Biochemist: The target is a DUF3990 domain-containing protein from Vibrio, possibly a single domain of it: MSKIFYHGSDDYLPPGTKLRNCVDYEGKWGAAGFYRGLEYHRPNKFTAHKDSVFLVKELEDLEYAGGGEEYTFLVVPKGDVTKHDMYWSTKVTELMDSGFCVESDVVKEAALKYWSGEASEAPAWEYMCKEAIVLRVFDWDVDSSLIKDARTVLEQKKILRREQTLCPS

The starting binder is an antibody Fv: VH: QVQLLQSGAELVRPGSSVKISCKASGYDSNYRSIHWVKQRPGQGLEWIGQISPKRGFKHYNGNFRDKATLTADKSSSTAYMHLSSLTSEDSAVYFCARRPGHRRDFKYWGQGTLVTVSA VL: DIQMTQSPASLSVSVGETVTITCRASENINNKLIWYQQKQGKSPQLLVYAASKLADGVPSRFSGSGSGTQYSLKINSLQSEDFGSYYCQHSGIFRATFGAGTKLEIK

Structure prediction before any mutation:
Amino acid sequence: MSKIFYHGSDDYLPPGTKLRNCVDYEGKWGAAGFYRGLEYHRPNKFTAHKDSVFLVKELEDLEYAGGGEEYTFLVVPKGDVTKHDMYWSTKVTELMDSGFCVESDVVKEAALKYWSGEASEAPAWEYMCKEAIVLRVFDWDVDSSLIKDARTVLEQKKILRREQTLCPS
Amino acid sequence: QVQLLQSGAELVRPGSSVKISCKASGYDSNYRSIHWVKQRPGQGLEWIGQISPKRGFKHYNGNFRDKATLTADKSSSTAYMHLSSLTSEDSAVYFCARRPGHRRDFKYWGQGTLVTVSA
Amino acid sequence: DIQMTQSPASLSVSVGETVTITCRASENINNKLIWYQQKQGKSPQLLVYAASKLADGVPSRFSGSGSGTQYSLKINSLQSEDFGSYYCQHSGIFRATFGAGTKLEIK
Repeated sequence: MSKIFYHGSDDYLPPGTKLRNCVDYEGKWGAAGFYRGLEYHRPNKFTAHKDSVFLVKELEDLEYAGGGEEYTFLVVPKGDVTKHDMYWSTKVTELMDSGFCVESDVVKEAALKYWSGEASEAPAWEYMCKEAIVLRVFDWDVDSSLIKDARTVLEQKKILRREQTLCPS
Repeated sequence: QVQLLQSGAELVRPGSSVKISCKASGYDSNYRSIHWVKQRPGQGLEWIGQISPKRGFKHYNGNFRDKATLTADKSSSTAYMHLSSLTSEDSAVYFCARRPGHRRDFKYWGQGTLVTVSA
Repeated sequence: DIQMTQSPASLSVSVGETVTITCRASENINNKLIWYQQKQGKSPQLLVYAASKLADGVPSRFSGSGSGTQYSLKINSLQSEDFGSYYCQHSGIFRATFGAGTKLEIK
């Protein structure tokens, strides 16, 4: 089970920071179709976007996730985590852009699939929690290069181990 | 280094269609979204839409929903824009653009593809 | 739908002057405001993101400011290479909107 996630923030966050939402997402995203459509239909048992820290497990999903844009951090969530497929937030946006109002059944259906955690055919998971701990900043230039280099070394080690296995005697 | 290389200029007749390509290279080129922007001669920039090759997300500016169709080939890191039922209003330079990391600015731009619709 | 109103549409100014271009969003965009420069015949180039942060390689004579619905790009001591068009942009998660642009002509 992975306990480490990525989080986007507009502010630099030192290691050890207890990350809780202090950003007014209603003011930040109030015009965005996904925010209006999702929050209008939020079931009471789920934490509102305005009270949530947003996490992803895959770097490519950050571009669609909540949170800020300036920095990327490695974080560990504290307490309960819910997950939501951002396919449904894109669907809410698409429907409202096509002229459906937020109250319509089609927008409601897409929003409820988001909240329930229903998976699309190719889910893009967004994770929400009330608090997370910052481990360190992720450097897009340096850390991405290191990940690619580490994958290359691991593949080379797998090849060498397979060759050693094939020549046991 | 992210680089976006677009297909060459097109000269086409009214009522026809055209397909423009944008090939991405560099870091994470297989799964970042590609955005398309129109610029008519002497005019401003107009966002057309975006496509995410890995997730299949597509979003269009309403003005282009019946004009443009976005597709992508993840294996070749190439995005495509198909423009249908061309008129003189479609004569423009078309750019592809890409975001860096999770920021939403367009740091990376293709060189542009000139489409000229002429009788 | 967020609308971006950019002004002025054009300016004719001399080298060494200071210019200010403004951009008004139809709603609070919380500093999610971007500026691009486009020289004739070229692709747009990023100047400023997050309302006030200079992109790499952008000269310090450029500065962005503003908050809420009102944003500005300032160019101090204009240089001859600064002529061209300037665009503001709001870029949301799934959509983007450009201002109409400002054509900066140098006498």

Where does it sit?

Structural biologist: On a largely helical site, where acidic E60, D61, E63, E69 and E70 lie alongside aromatic F34, Y64 and W140. Every structure and outcome here is a computed prediction, not a measurement. Binder residues carry HC or LC for heavy or light chain, target residues have no prefix, and numbering is sequential along each chain. Each candidate is compared with its parent, the best design so far.

Biochemist: What do the replacements HC S33M, HC F57A and LC N28T do?

Structural biologist: They are predicted to diminish binding. No reliable pose emerges, but in the parent HC S33 hydrogen-bonds to E63, and HC F57 rests against Y64, Y87, T90 and A124. Losing that hydroxyl and ring plausibly hurts.

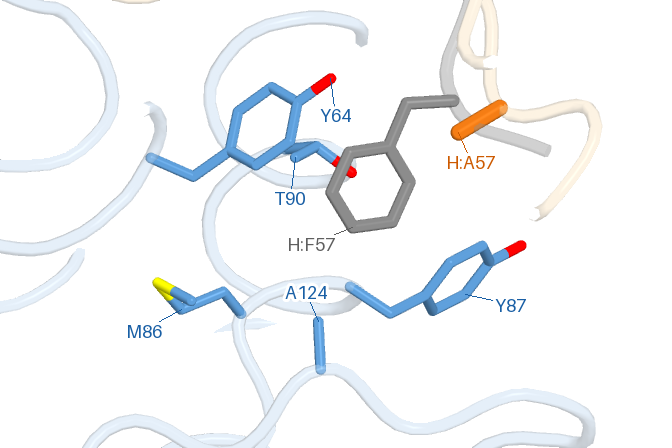
HC F57A overlaid on the parent's pose near Y64, Y87 and T90, with the old side chain gray, the new orange and target residues blue. Only one of the repeated predictions is pictured each time, with dashes for its possible hydrogen bonds; the discussion ignores those that don't recur across predictions.

Biochemist: And HC H102F with LC F94L?

Structural biologist: Predicted affinity is lower, and the placement is uncertain. Phenylalanine cannot reproduce the hydrogen bonds from HC H102 to T72 and nearby backbone, while leucine may fit less well where LC F94 meets F34, Y64, T90 and T93.

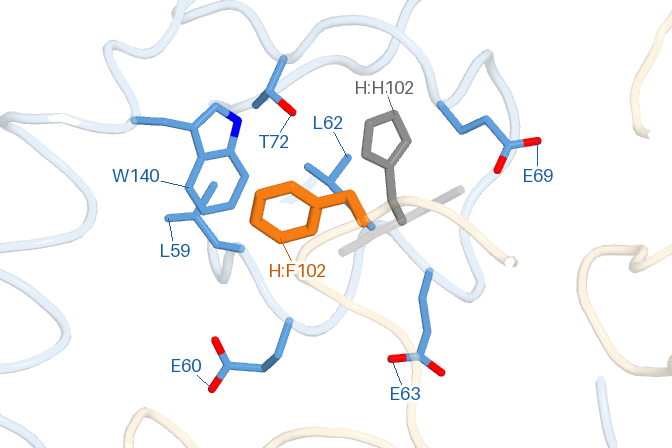
HC H102F beside L62, E69 and T72.

Biochemist: What about HC Y31Q, HC R55F, LC E27L and LC K53R?

Structural biologist: That candidate comes out far behind in the prediction, without a dependable structure. Removing the salt bridges from HC R55 to E58 and D61 may contribute, as may taking the HC Y31 ring off E60.

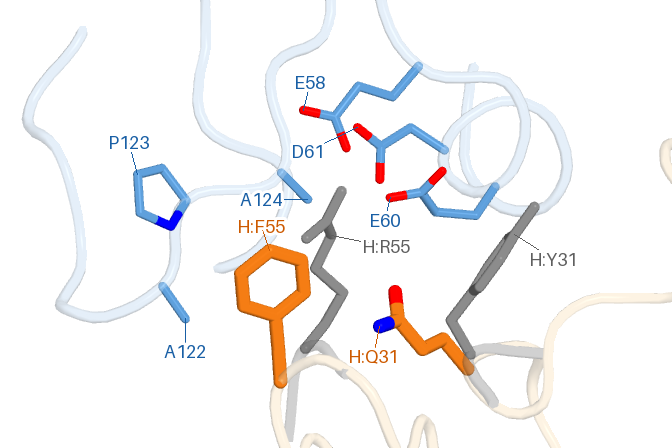
HC R55F and HC Y31Q overlaid on the parent's pose near E58, E60 and D61.

Biochemist: HC Q50E, HC F57V, LC K32E and LC K53M?

Structural biologist: They are predicted to be strongly deleterious. The new contacts are unresolved, but the parent pairs LC K32 with D10 and E69, and LC K53 with E70. Removing both lysines while adding two acids probably suits this acidic surface poorly.

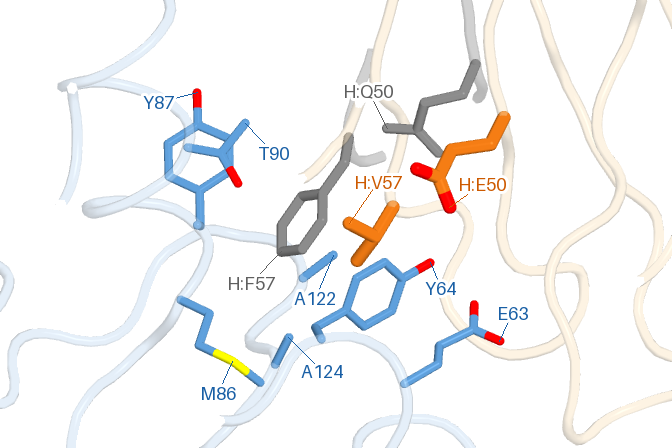
HC F57V and HC Q50E near E63, Y64 and Y87.

Biochemist: How do HC H102N and HC R103K fare?

Structural biologist: They are predicted to boost binding, and both enter the parent. HC N102 keeps the L62 contact and the G68 backbone bond and reaches W140, giving up histidine's other hydrogen bonds. Packing at HC 103 shifts from E69 to E70. The compact amide may fit better, though neither replacement is tested alone.

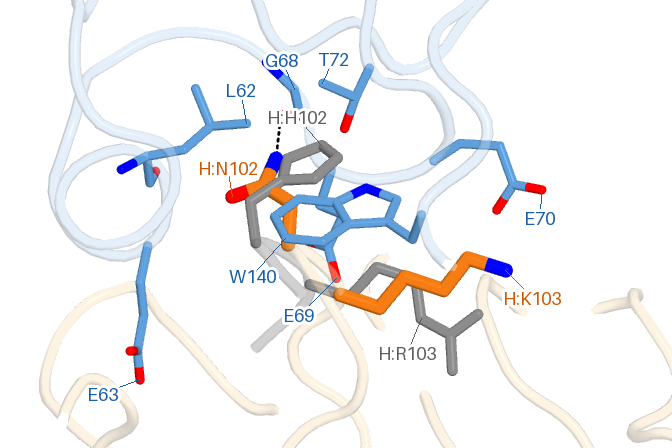
HC H102N and HC R103K among L62, G68, E70 and W140.

Biochemist: Suppose we take HC S33T, HC G101Y, HC N102G and LC R95F?

Structural biologist: Predicted affinity is much lower. HC Y101 gains packing against L59, E60 and W140, but HC G102 loses asparagine's hold on L62, G68 and W140, and LC F95 loses arginine's salt bridge to D97. Those losses may outweigh the gain.

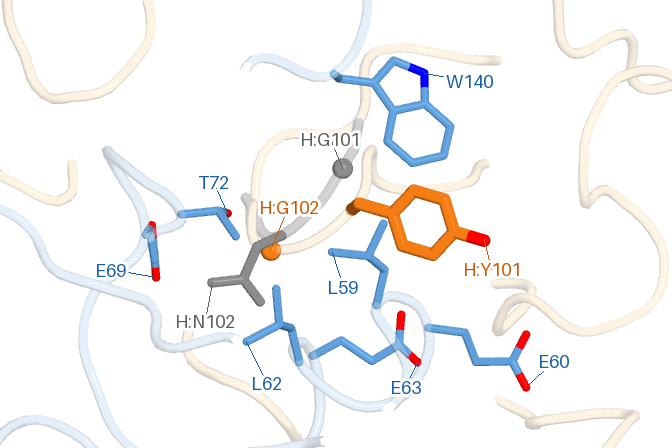
HC N102G and HC G101Y near L59, L62 and W140.

Biochemist: And HC Y31I with LC N30Y?

Structural biologist: The pair is predicted to be about neutral, so the parent stays. HC I31 only grazes E60, where tyrosine packs, whereas LC Y30 settles against G27, where asparagine merely brushes neighboring K28. The effects may cancel.

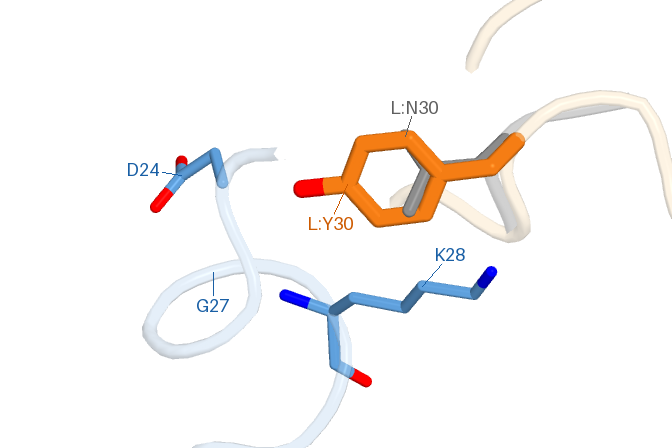
LC N30Y beside D24, G27 and K28.

Biochemist: What happens with HC R55I and LC F94I?

Structural biologist: They are predicted to diminish binding sharply. HC I55 finds nonpolar contacts but forfeits the D61 salt bridge. LC I94 withdraws from F34, Y64 and T93 and hardly reaches T90, suggesting that a short, branched chain cannot span this patch.

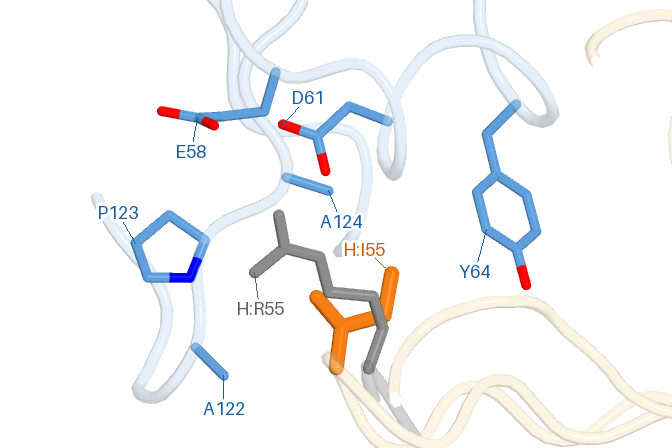
HC R55I near D61, Y64 and A124.

Biochemist: HC R32Q, LC N30Y and LC F94Y?

Structural biologist: This candidate comes out ahead in the prediction and becomes the parent. LC Y30 now lies against G27 and K28, hydrogen-bonding to their backbone, and LC Y94 preserves phenylalanine's packing. HC Q32 eases off W140 while HC Y31 gains L59 and W140. Broader aromatic contact may explain the combined benefit.

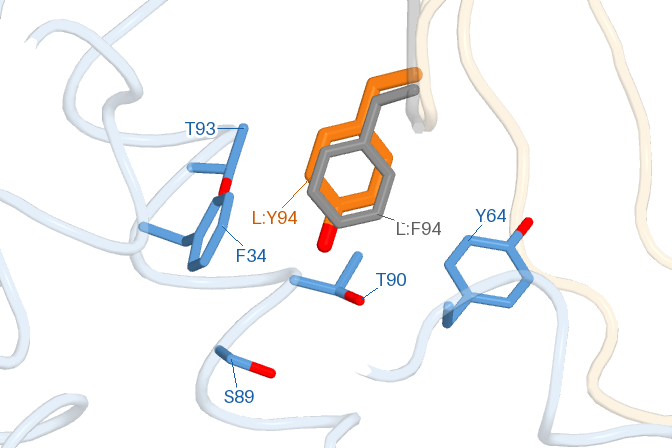
LC F94Y with F34, Y64, T90 and T93.

Biochemist: What about HC Y31M, HC Q32E, HC N102Q and LC K53V?

Structural biologist: They are predicted to be deleterious. HC Q102 gains hydrogen bonds to T72 and the Y71 backbone, and HC E32 meets Y64. However, HC M31 abandons L59, E60 and W140, and LC V53 loses the E70 salt bridge, which perhaps matters more.

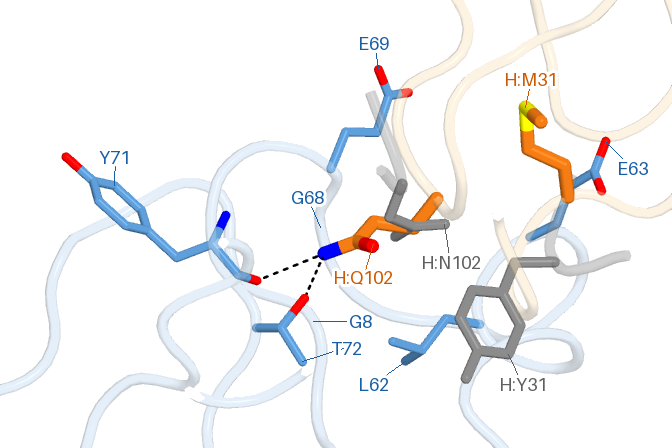
HC N102Q and HC Y31M, shown with L62, Y71 and T72.

Biochemist: And HC Y31H, HC Q32D and LC Y94F?

Structural biologist: Predicted affinity is lower. Both new HC residues hydrogen-bond to E63, but tyrosine's packing across L59, E60 and W140 disappears, and LC F94 retains only Y64 and T90. The added polar contacts seem insufficient compensation.

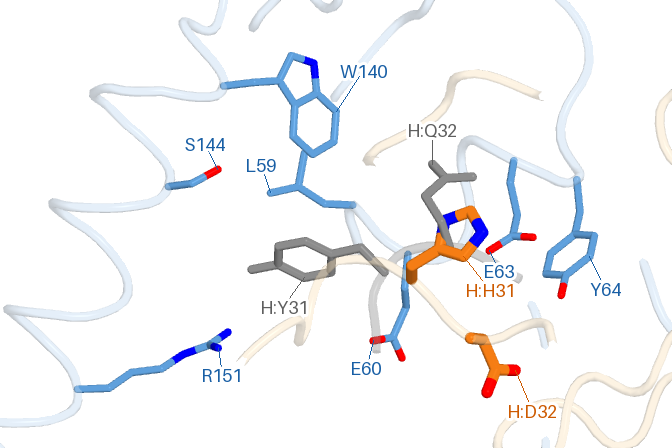
HC Y31H and HC Q32D near L59, E60, E63 and W140.

Biochemist: How do HC Y27F, LC I93F and LC Y94L fare?

Structural biologist: They come out behind in the prediction. HC F27 sits closer to S144 and K148, and LC F93 adds F34, but LC L94 keeps only Y64 from tyrosine's partners. That again suggests a preference for a ring at LC 94.

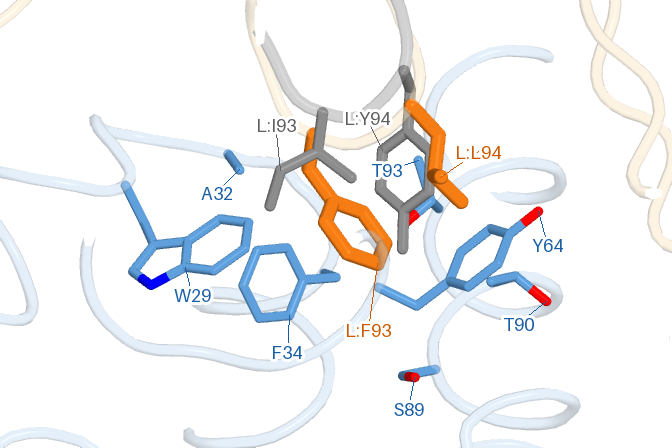
LC I93F and LC Y94L near W29, F34 and Y64.

Biochemist: HC S52H with HC R99Y?

Structural biologist: These are predicted to be beneficial, and both carry forward. HC H52 keeps serine's Y64 contact and extends to E60, packing there and bonding to its backbone. HC Y99 meets E63, whereas arginine has no stable partner. The extra reach may help, although HC K54 loses its E60 salt bridge.

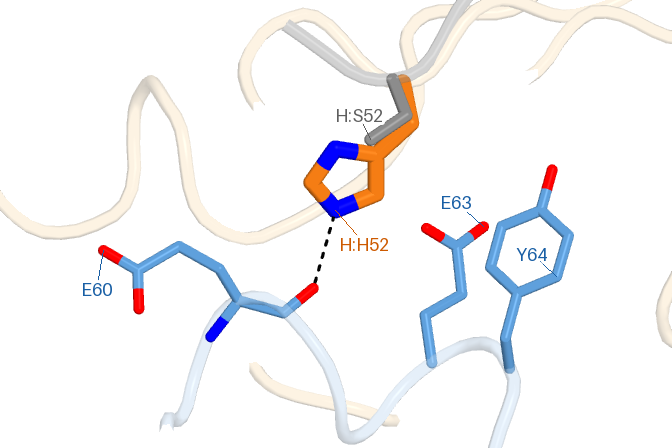
HC S52H beside E60, E63 and Y64.

Biochemist: What do HC D28E and HC N102E do?

Structural biologist: They are predicted to diminish binding. Both glutamates reach W140, and HC E102 bonds to T72, but asparagine's contacts with L62 and the E63 backbone vanish. Extra negative charge near E63 and E69 is a plausible cost.

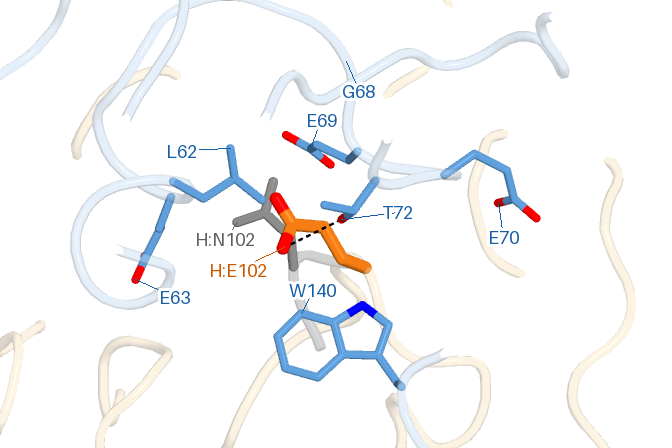
HC N102E among E63, E69, T72 and W140.

Biochemist: And HC Y31R with HC K107A?

Structural biologist: That pair comes out behind in the prediction. HC R31 forms a salt bridge with E60, yet leaves L59 and W140 and approaches the positive R151, while HC H52 loses E60. HC 107 makes no lasting contact either way. Charge pairing apparently cannot replace the ring's packing.

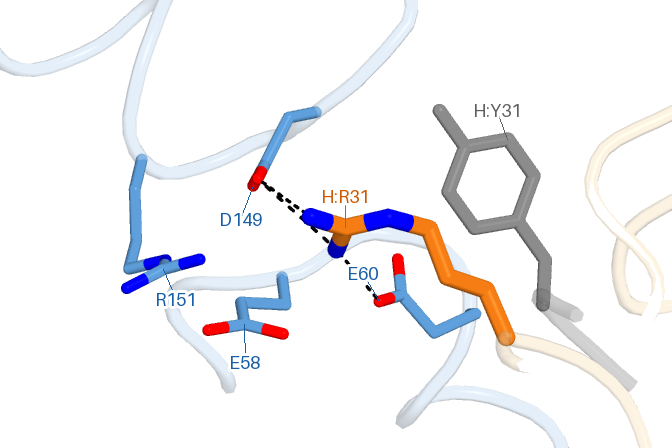
HC Y31R near E60 and R151, with the parent overlaid on the new pose.

Biochemist: Suppose we take HC Y27F, HC S33R, HC Q50P and LC K32R?

Structural biologist: Predicted affinity is far lower, with no trustworthy pose. Arginine may be too bulky where HC S33 bonds to E63, and proline cannot supply the bond from HC Q50 to Y64. LC R32 keeps the charge that serves D10 and E69, but its separate effect is unknown.

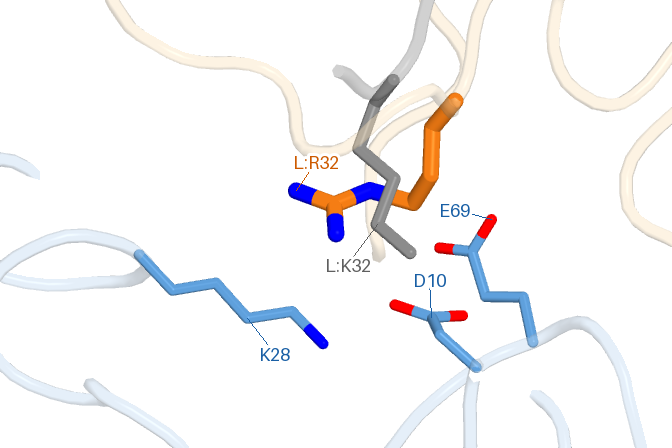
LC K32R beside D10, K28 and E69.

Biochemist: What about HC Y27M, HC N30D, HC G56N and HC Y99G?

Structural biologist: Predicted affinity is higher, and all four are kept. HC M27 rests on S145, replacing tyrosine's glancing contacts with W140 and K148. HC D30 still only skims E60, HC N56 has no stable partner, and HC G99 gives up E63. Elsewhere, HC F57 gains T90, HC N102 gains W140, and the HC R104 backbone bonds to E69. The loops may settle better, but the replaced residues' own contacts explain little.

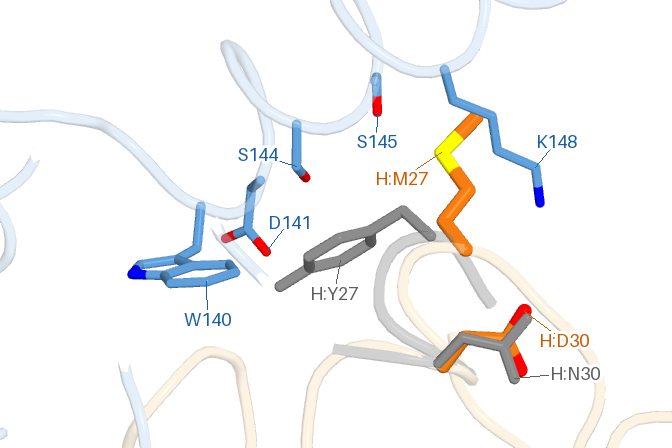
HC Y27M and HC N30D, shown with W140, S145 and K148.

Biochemist: Which design is best overall?

Structural biologist: That one, which comes out far ahead of the start in the prediction and has a confidently modelled interface. It carries HC Y27M, HC N30D, HC R32Q, HC S52H, HC G56N, HC R99G, HC H102N, HC R103K, LC N30Y and LC F94Y: VH: QVQLLQSGAELVRPGSSVKISCKASGMDSDYQSIHWVKQRPGQGLEWIGQIHPKRNFKHYNGNFRDKATLTADKSSSTAYMHLSSLTSEDSAVYFCARGPGNKRDFKYWGQGTLVTVSA VL: DIQMTQSPASLSVSVGETVTITCRASENIYNKLIWYQQKQGKSPQLLVYAASKLADGVPSRFSGSGSGTQYSLKINSLQSEDFGSYYCQHSGIYRATFGAGTKLEIK

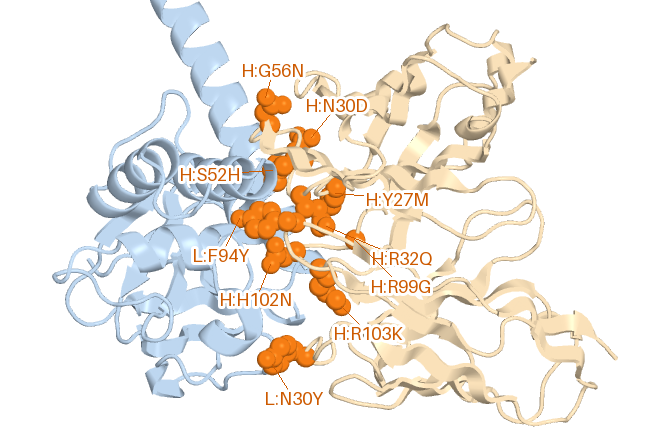
The whole final complex, with the target pale blue, the binder pale orange and side chains that differ from the start as orange spheres.

Biochemist: So what does this target want from a binder?

Structural biologist: Since replacements come in groups, individual preferences are inferences. The predictions favor aromatic rings at HC 31 against L59, E60 and W140, and at HC 57 and LC 94 around Y64, with LC Y30 covering G27 and K28. They favor polar side chains of fitting size: HC S33 at E63, HC Q50 at Y64, HC H52 at E60, and HC N102 beside L62 and W140. They also favor positive charges facing the acids: HC R55 at D61, HC R104 at E69, and LC K32 at D10, E69 and E70.

They disfavor trading the rings at HC 57 and LC 94 for aliphatic chains, stripping those salt bridges, crowding HC 33, or putting an acid at HC 102. Even on this acidic surface, they argue against exchanging the broad packing of HC Y31 for another salt bridge.